The target is pyridoxamine 5'-phosphate oxidase from Bacteroidota.

Target sequence: MFKLYKKIFQPKTSNQMKWKELNSINDLETALKASHEQPVALFKHSTRCSVSLMAKKSVERFWDLDIDAYYLDLIAHRDVSNSIAEQLEVQHQSPQMVLVKDGKAIYNASHGSIDVDAMGELL

Starting minibinder sequence: DNETVSLMYEHIATLYLAVTTRLPPEKVAEFERVFFQIMDAPELDLDLVDELLDIAERLLPDLEPEDAFEVSSMIGIMRKVARKIRRQ

Predicted structure:
């Protein structure tokens, strides 16, 4: 894997997507309130799942939306993950992206179906 | 776009580990051959990546159901990344 190291670990100079953290129910309430002024994205990530990591990195690379995006470590904050499913009436999945407008889910996708361009079409 | 190409190589490595740690060597010989062709190429060859993904897709029936779902999800993500690279 010597060639793989050289192909992957070159220094990166691009802008990184800026995540806001969802670490508590209060953070979720703040995000849902903010969704009344501008849609927000909620991304549920499992730190123990390779698919979830691949999805997160792909979202970060292709993110071009002018909205706030919130990151949830669902292993660390299962209460927040459960609250998202309950309040937004979406089935829990991991990884999962939920676009919220006026406190309601208007986009919900999971695993390989997460598509930043599709989200952009709803904005 | 060096960053998107780098991302694809990271995904290729993740897929490689997912497939080769869950199947016996005799079932993955073709998959490994194409993987090493990709890594030996001077630049990312998306036709070889498509071939790798097609082979992985044909291996799905040999995987346990949970592993097959995981690998299938990786394939879907990687096909989207390949489309993005081709559009650049």
């Amino acid at each position: 894997m010597f060639k793989l190291y050289k192909k992957i670990f070159q220094p990166k100079t691009s802008n990184q997507m800026k995540w806001k953290e969802l670490n508590s129910i209060n953070d979720l309430e703040t995000a849902l309130k903010a969704s009344h002024e501008q849609p927000v994205a909620l991304f549920k990530h499992s730190t123990r799942c390779s698919v979830s990591l691949m999805a997160k990195k792909s979202v970060e690379r292709f993110w071009d939306l002018d909205i706030d995006a919130y990151y949830l470590d669902l292993i660390a904050h299962r209460d927040v993950s459960n609250s998202i499913a309950e309040q937004l009436e979406v089935q829990h999945q991991s990884p999962q992206m939920v676009l919220v407008k006026d406190g309601k889910a208007i986009y919900n996708a999971s695993h390989g179906s997460i598509d930043v361009d599709a989200m952009g079409e709803l904005l | 776009d060096n960053e998107t190409v780098s991302l694809m190589y990271e995904h290729i490595a993740t897929l490689y580990l997912a497939v080769t740690t869950r199947l016996p060597p005799e079932k993955v010989a073709e998959f490994e051959r194409v993987f090493f062709q990709i890594m030996d190429a001077p630049e990312l060859d998306l036709d070889l990546v498509d071939e790798l993904l097609d082979i992985a897709e044909r291996l799905l029936p040999d995987l346990e159901p949970e592993d097959a779902f995981e690998v299938s999800s990786m394939i879907g993500i990687m096909r989207k990344v390949a489309r993005k690279i081709r559009r650049q």

All structures here are computed, and every effect on binding is a prediction drawn from them, not a measurement.

The first design makes the swap Met39Val in the binder's second helix, where methionine rests against target Leu4 and Lys7. Predicted affinity improves over the start, and this design becomes the parent sequence. Valine touches target Lys3 and Leu4, while binder Tyr9 and Phe35 also gain contact with Leu4. The shorter, branched side chain may let its neighbors close around that leucine.

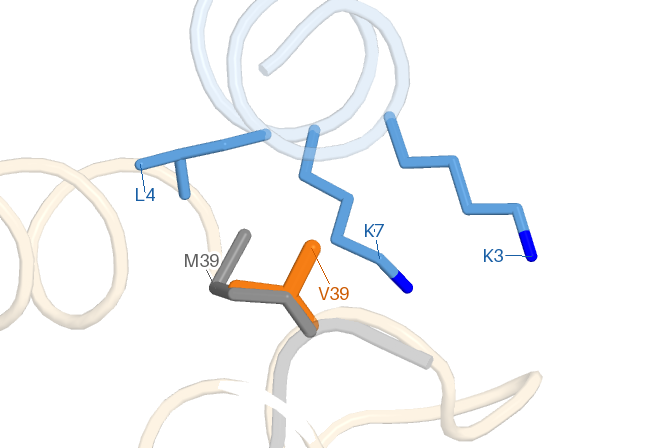
Met39Val beside target Lys3, Leu4 and Lys7, with the old side chain gray, the new one orange and target residues blue. These views use one predicted model apiece and draw its polar contacts as dashes; some don't hold up in repeat predictions, and the text doesn't count them.

Lys84Arg, in the fourth helix, replaces a lysine that lies against target Phe62 and forms a salt bridge with Asp117. With arginine introduced, computed affinity holds steady, and the parent sequence stands. Arginine keeps both partners, adding a hydrogen bond to the Phe62 backbone and a salt bridge to target Asp64. Binder Ile77 loses touch with target Gly112, which may offset these additions.

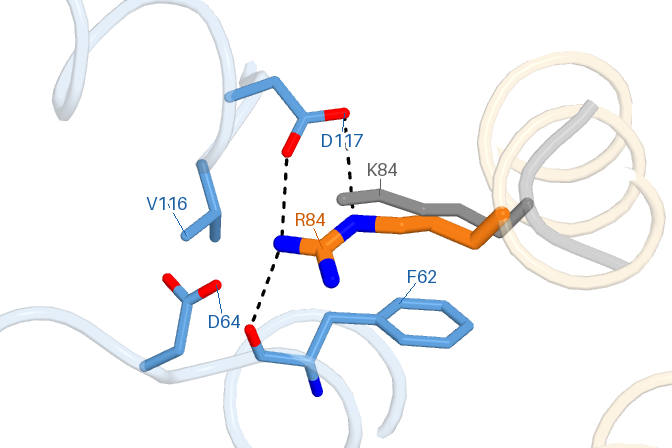
Lys84Arg with target Phe62, Asp64, Val116 and Asp117.

Thr4Asp/His11Phe alters the first helix, where Thr4 hydrogen-bonds to target Arg61 and touches Phe62, and His11 meets target Met54 and hydrogen-bonds to Ser58. The paired change does not appreciably alter predicted affinity and is set aside. Aspartate forms a salt bridge with Arg61 and stays against Phe62, while phenylalanine contacts target Met54 and Lys57 but cannot make the bond to Ser58. The swaps could each be neutral or could cancel.

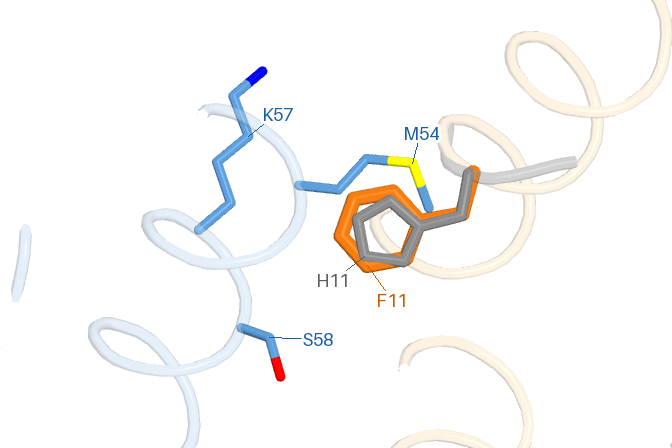
His11Phe with target Met54, Lys57 and Ser58.

Glu3Trp/Ser6Trp places two large rings in the first helix. In the parent sequence, Glu3 hydrogen-bonds to target Thr13 and touches Arg61, while Ser6 bonds to the backbone of target Ile8. The pair weakens modeled affinity and is dropped. Trp6 keeps the backbone bond and lies against target Ile8 and Gln10, whereas Trp3 leaves Thr13 and contacts Gln16 and Arg61. Lost hydrogen bonds or added bulk may be responsible, but neither swap is tested alone.

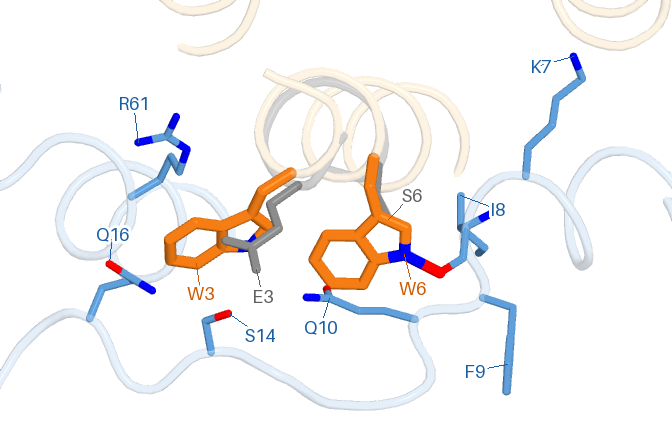
Glu3Trp/Ser6Trp with target residues including Ile8, Gln10, Ser14, Gln16 and Arg61.

Phe35Ile/Ile38Glu changes the second helix, where Phe35 leans on target Leu4 and Ile38 only grazes Lys7. Predicted affinity stays about level with the parent sequence, which is kept. Ile35 has no lasting target contact, and Glu38 remains peripheral. Binder Ile12 now reaches Leu4, perhaps making up for the missing ring, and binder Ser6 shifts its hydrogen bond from the backbone of target Ile8 to that of Phe9.

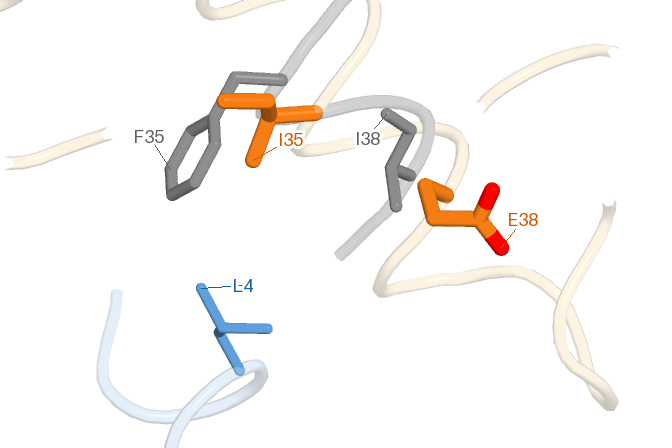
Phe35Ile/Ile38Glu with target Leu4.

Asn2Leu/Val39Tyr replaces a first-helix asparagine that brushes target Gln10 and the valine that sits against target Lys3 and Leu4. With both introduced, computed affinity falls, and neither is carried forward. Leu2 finds no steady partner. Tyr39 spreads across target Leu4, Lys7 and Ile8, but binder Tyr9 loses Leu4, and binder Ser6 and Glu10 lose their contacts with Ile8. The large ring plausibly displaces its neighbors, although Leu2 may also contribute.

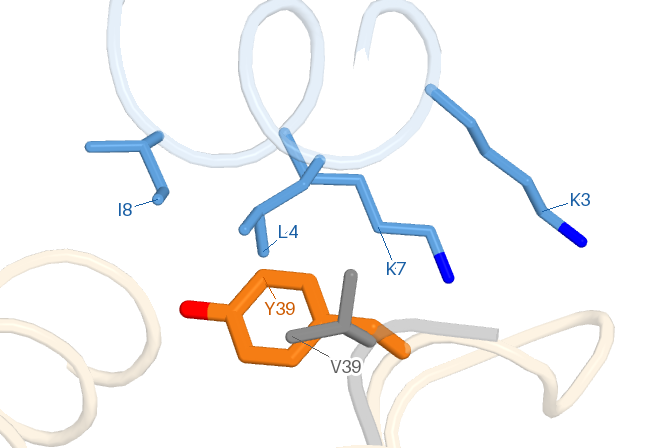
Val39Tyr with target Lys3, Leu4, Lys7 and Ile8.

Tyr9Gln exchanges a first-helix ring that covers target Leu4 and Lys7 and hydrogen-bonds to the latter. This change greatly decreases the binder's predicted affinity, so tyrosine stays. Glutamine makes no persistent contact, and binder Glu3, Ser6 and Glu10 also lose interactions with target Thr13 or Ile8. A broad ring suits leucine and the hydrocarbon stem of lysine, and it probably helps hold this whole target segment in place.

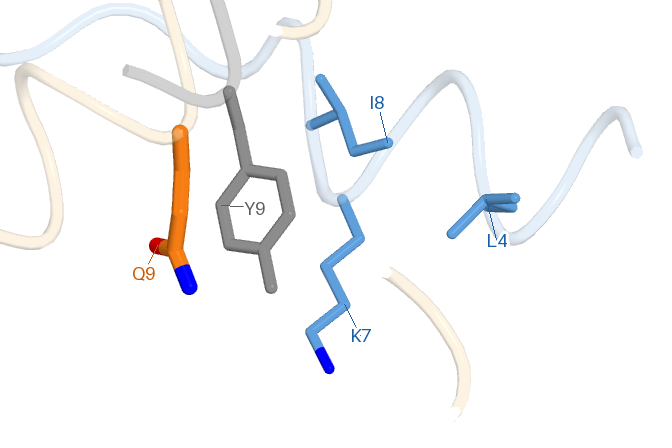
Tyr9Gln with target Leu4, Lys7 and Ile8.

Ile77Tyr lies in the fourth helix, where isoleucine nestles against target Met54, Ala55 and Gly112. The swap sharply weakens modeled affinity and is discarded. Tyrosine keeps those partners, reaches target Ser58 and His111, and hydrogen-bonds to the His111 backbone, while binder Arg87 loses its salt bridge to target Asp117. The contacts alone do not explain so large a decline, though the ring may be too big for a site that accommodates isoleucine.

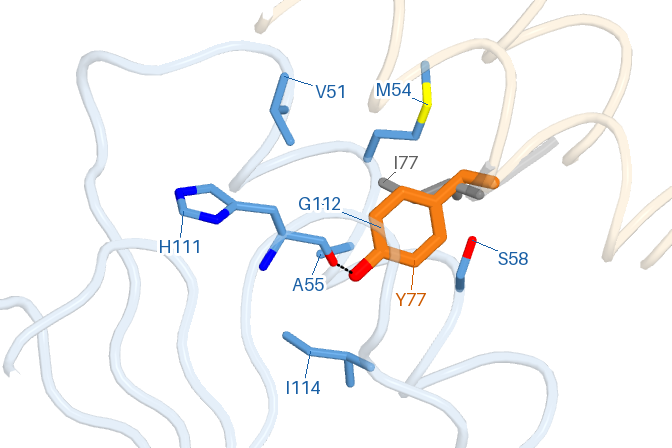
Ile77Tyr with target residues including Met54, Ala55, Ser58, His111 and Gly112.

Lys80Ile, a turn farther along, replaces a lysine that hydrogen-bonds to the backbone of target Gly112 and lies against Asp115. Predicted affinity improves, and the swap joins Val39 in the parent sequence. Isoleucine keeps only the Asp115 contact. Elsewhere, binder Glu3 gains a hydrogen bond to target Ser14 and binder Leu7 meets Ser58, while binder Ile77 and Arg87 lose target Gly112 and Asp117, respectively. A less flexible side chain may seat the helix better, but the contacts offer no clear explanation.

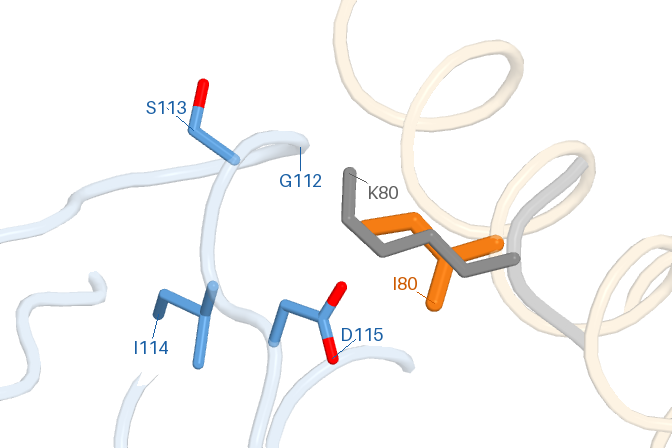
Lys80Ile with target Gly112, Ser113, Ile114 and Asp115.

Asp1Gln neutralizes the binder's first side chain, which forms a salt bridge with target Arg61. With glutamine in place, computed affinity holds steady, and the parent sequence is unchanged. Glutamine scarcely reaches Arg61, and binder Glu3 loses its hydrogen bonds to target Ser14. An ion pair at a chain end is often mobile and exposed to water, which may be why this one seems dispensable.

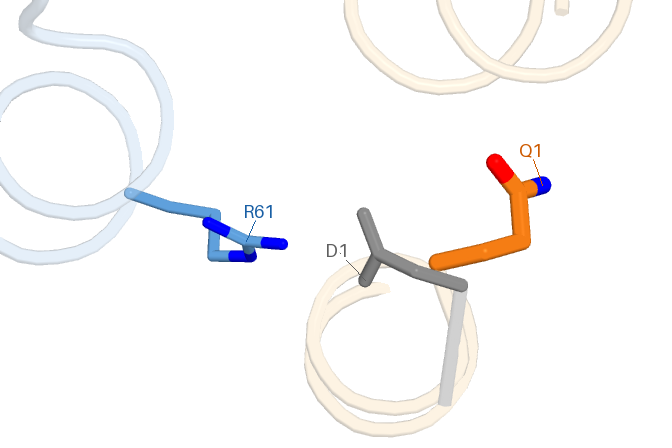
Asp1Gln with target Arg61.

Tyr9Trp/Ile38Val changes the ring lying on target Leu4 and Lys7, along with the isoleucine that skims Lys7. Together the swaps decrease the binder's predicted affinity and are left behind. Tryptophan touches the same residues as tyrosine, Val38 has no stable contact, and binder Glu3 trades a hydrogen bond to target Ser14 for a salt bridge with Arg61. The site may prefer tyrosine's shape, though an effect of Val38 cannot be excluded.

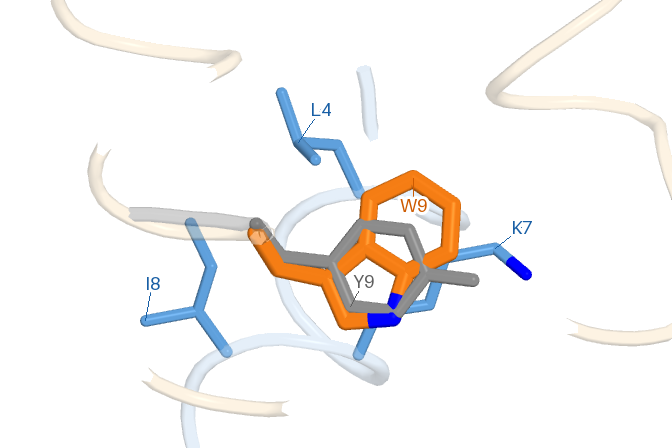
Tyr9Trp with target Leu4, Lys7 and Ile8.

Thr4Ser/Asp67Asn trims the threonine that meets target Arg61 and Phe62 and neutralizes a fourth-helix aspartate with no regular target contact. The pair improves modeled affinity, and both swaps enter the parent sequence. Serine preserves the Arg61 hydrogen bond and the Phe62 contact, Asn67 still has no partner, and binder Arg83 gains a salt bridge to target Asp117. The benefit may be indirect and cannot be assigned to either swap.

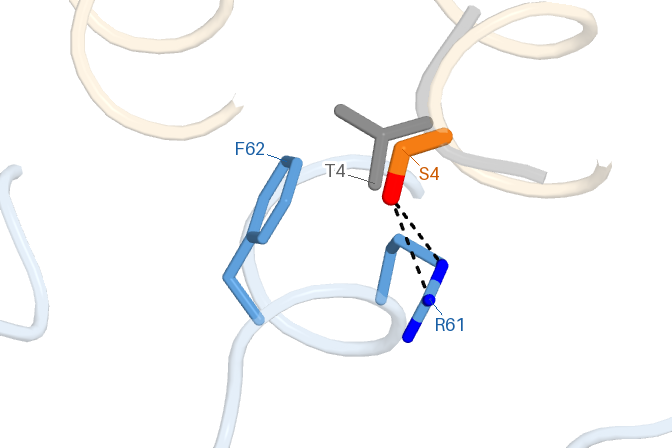
Thr4Ser with target Arg61 and Phe62.

His11Leu replaces the histidine that touches target Met54 and hydrogen-bonds to Ser58. Predicted affinity is essentially retained, and the parent sequence keeps histidine. Leucine maintains the Met54 contact without the hydrogen bond, as phenylalanine does in the earlier paired design. Covering the methionine therefore seems sufficient at this position.

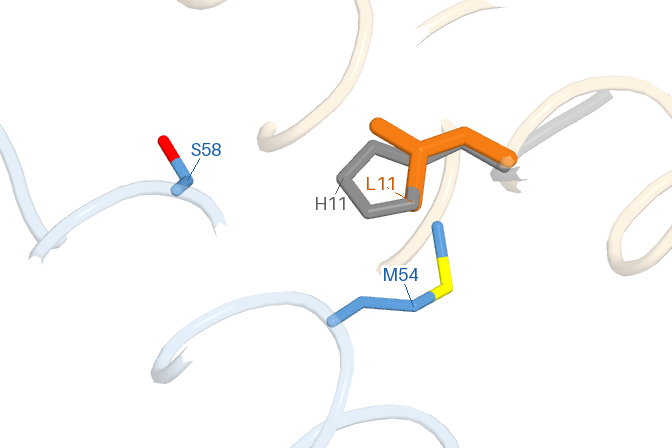
His11Leu with target Met54 and Ser58.

Gly76Ser adds a small side chain to the fourth helix, where glycine has only glancing contact with target Gly112. With serine introduced, computed affinity stays about the same, and the swap is not adopted. Serine does settle against Gly112, but so small a patch of contact probably contributes little.

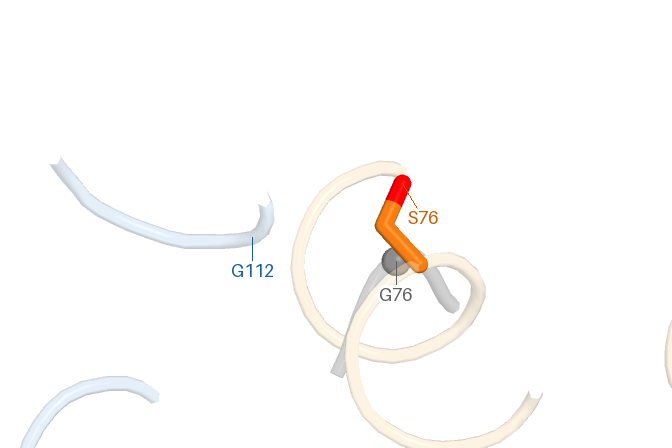
Gly76Ser with target Gly112.

Val81Ile lengthens a fourth-helix side chain that abuts target Phe62. The change decreases the binder's predicted affinity, so valine remains. Isoleucine reaches target Ser58 as well as Phe62, while binder Leu7 and His11 both lose their interactions with Ser58. Because His11Leu sheds those same interactions without a penalty, crowding by the extra carbon is a likelier cause than their loss alone.

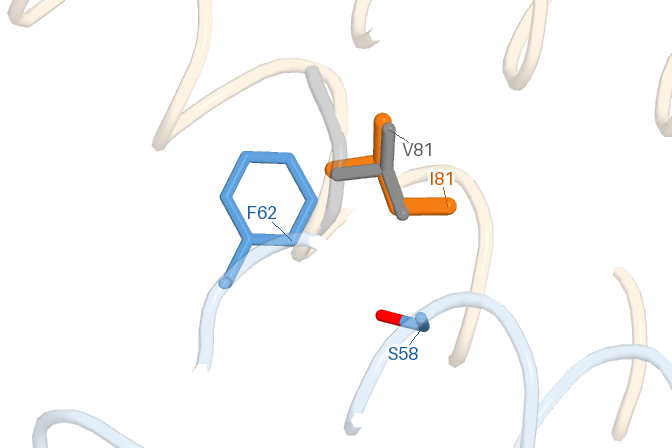
Val81Ile with target Ser58 and Phe62.

Glu3Thr shortens a residue that now lies along target Lys12, Thr13 and Arg61 and hydrogen-bonds to the backbone of Thr13 and Ser14. The swap leaves modeled affinity much as it is, and the parent sequence stands. Threonine keeps the Thr13 backbone bond and touches Ser14 and Arg61. A smaller polar residue apparently serves this target loop equally well, with no need for a negative charge.

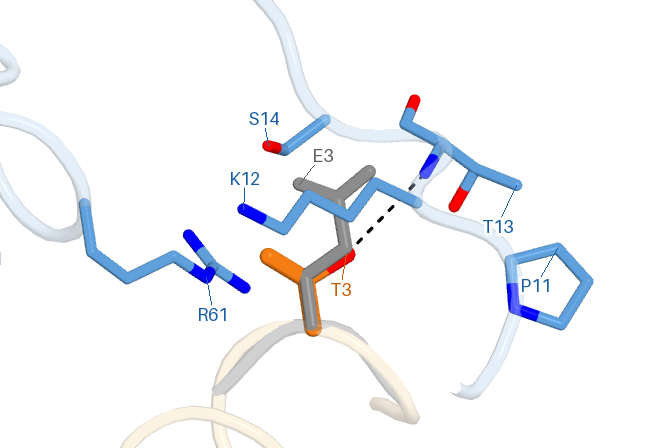
Glu3Thr with target Pro11, Lys12, Thr13, Ser14 and Arg61.

Val39Ile enlarges the valine that contacts target Lys3 and Leu4 and, in the current parent sequence, bonds through its backbone to Lys7. Predicted affinity is about unchanged, and valine is kept. Isoleucine holds Lys3 and Leu4 without that hydrogen bond, and binder Glu70 slips away from target Val51. Valine and isoleucine both branch close to the backbone, a shape that may suit this spot better than the longer reach of methionine or tyrosine.

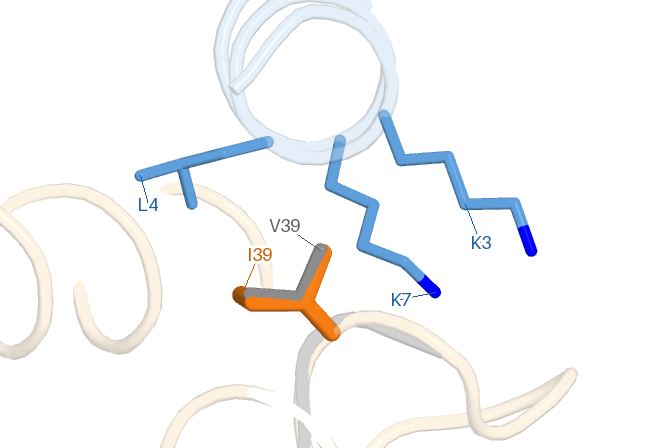
Val39Ile with target Lys3, Leu4 and Lys7.

The best design overall carries Thr4Ser/Met39Val/Asp67Asn/Lys80Ile and is predicted to bind far better than the start, with a confidently modeled interface.

Final sequence: DNESVSLMYEHIATLYLAVTTRLPPEKVAEFERVFFQIVDAPELDLDLVDELLDIAERLLPDLEPENAFEVSSMIGIMRIVARKIRRQ

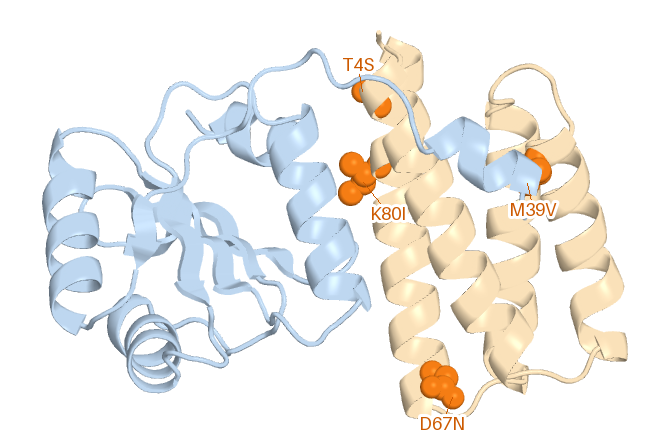
The final complex, with the target pale blue, the binder pale orange and the side chains of Thr4Ser/Met39Val/Asp67Asn/Lys80Ile as orange spheres.

The predictions favor a binder that fits closely around two helical surfaces of the target. At target Leu4, Lys7 and Ile8, they favor tyrosine at binder position 9 and a compact branched residue, valine or isoleucine, at 39. Along the target stretch from Val51 to Phe62, they favor moderately sized nonpolar side chains, particularly binder Ile77 and Val81, with histidine or leucine at 11 covering target Met54. Beside target Asp115, isoleucine is preferred to lysine at binder position 80.

The polar rim is more tolerant in these models. Binder position 3 accepts glutamate or threonine, 84 accepts lysine or arginine opposite target Asp117, and 1 needs no charged side chain. Binder Ser4 and Asn67 are supported only as a pair. The predictions argue against glutamine at 9, extra bulk at 77 or 81 and, less certainly because the swaps come in pairs, tryptophan at 3, 6 or 9 and tyrosine at 39. Several of these larger residues touch more of the target yet lower predicted affinity, which suggests that fitting among neighboring side chains matters more here than adding contacts.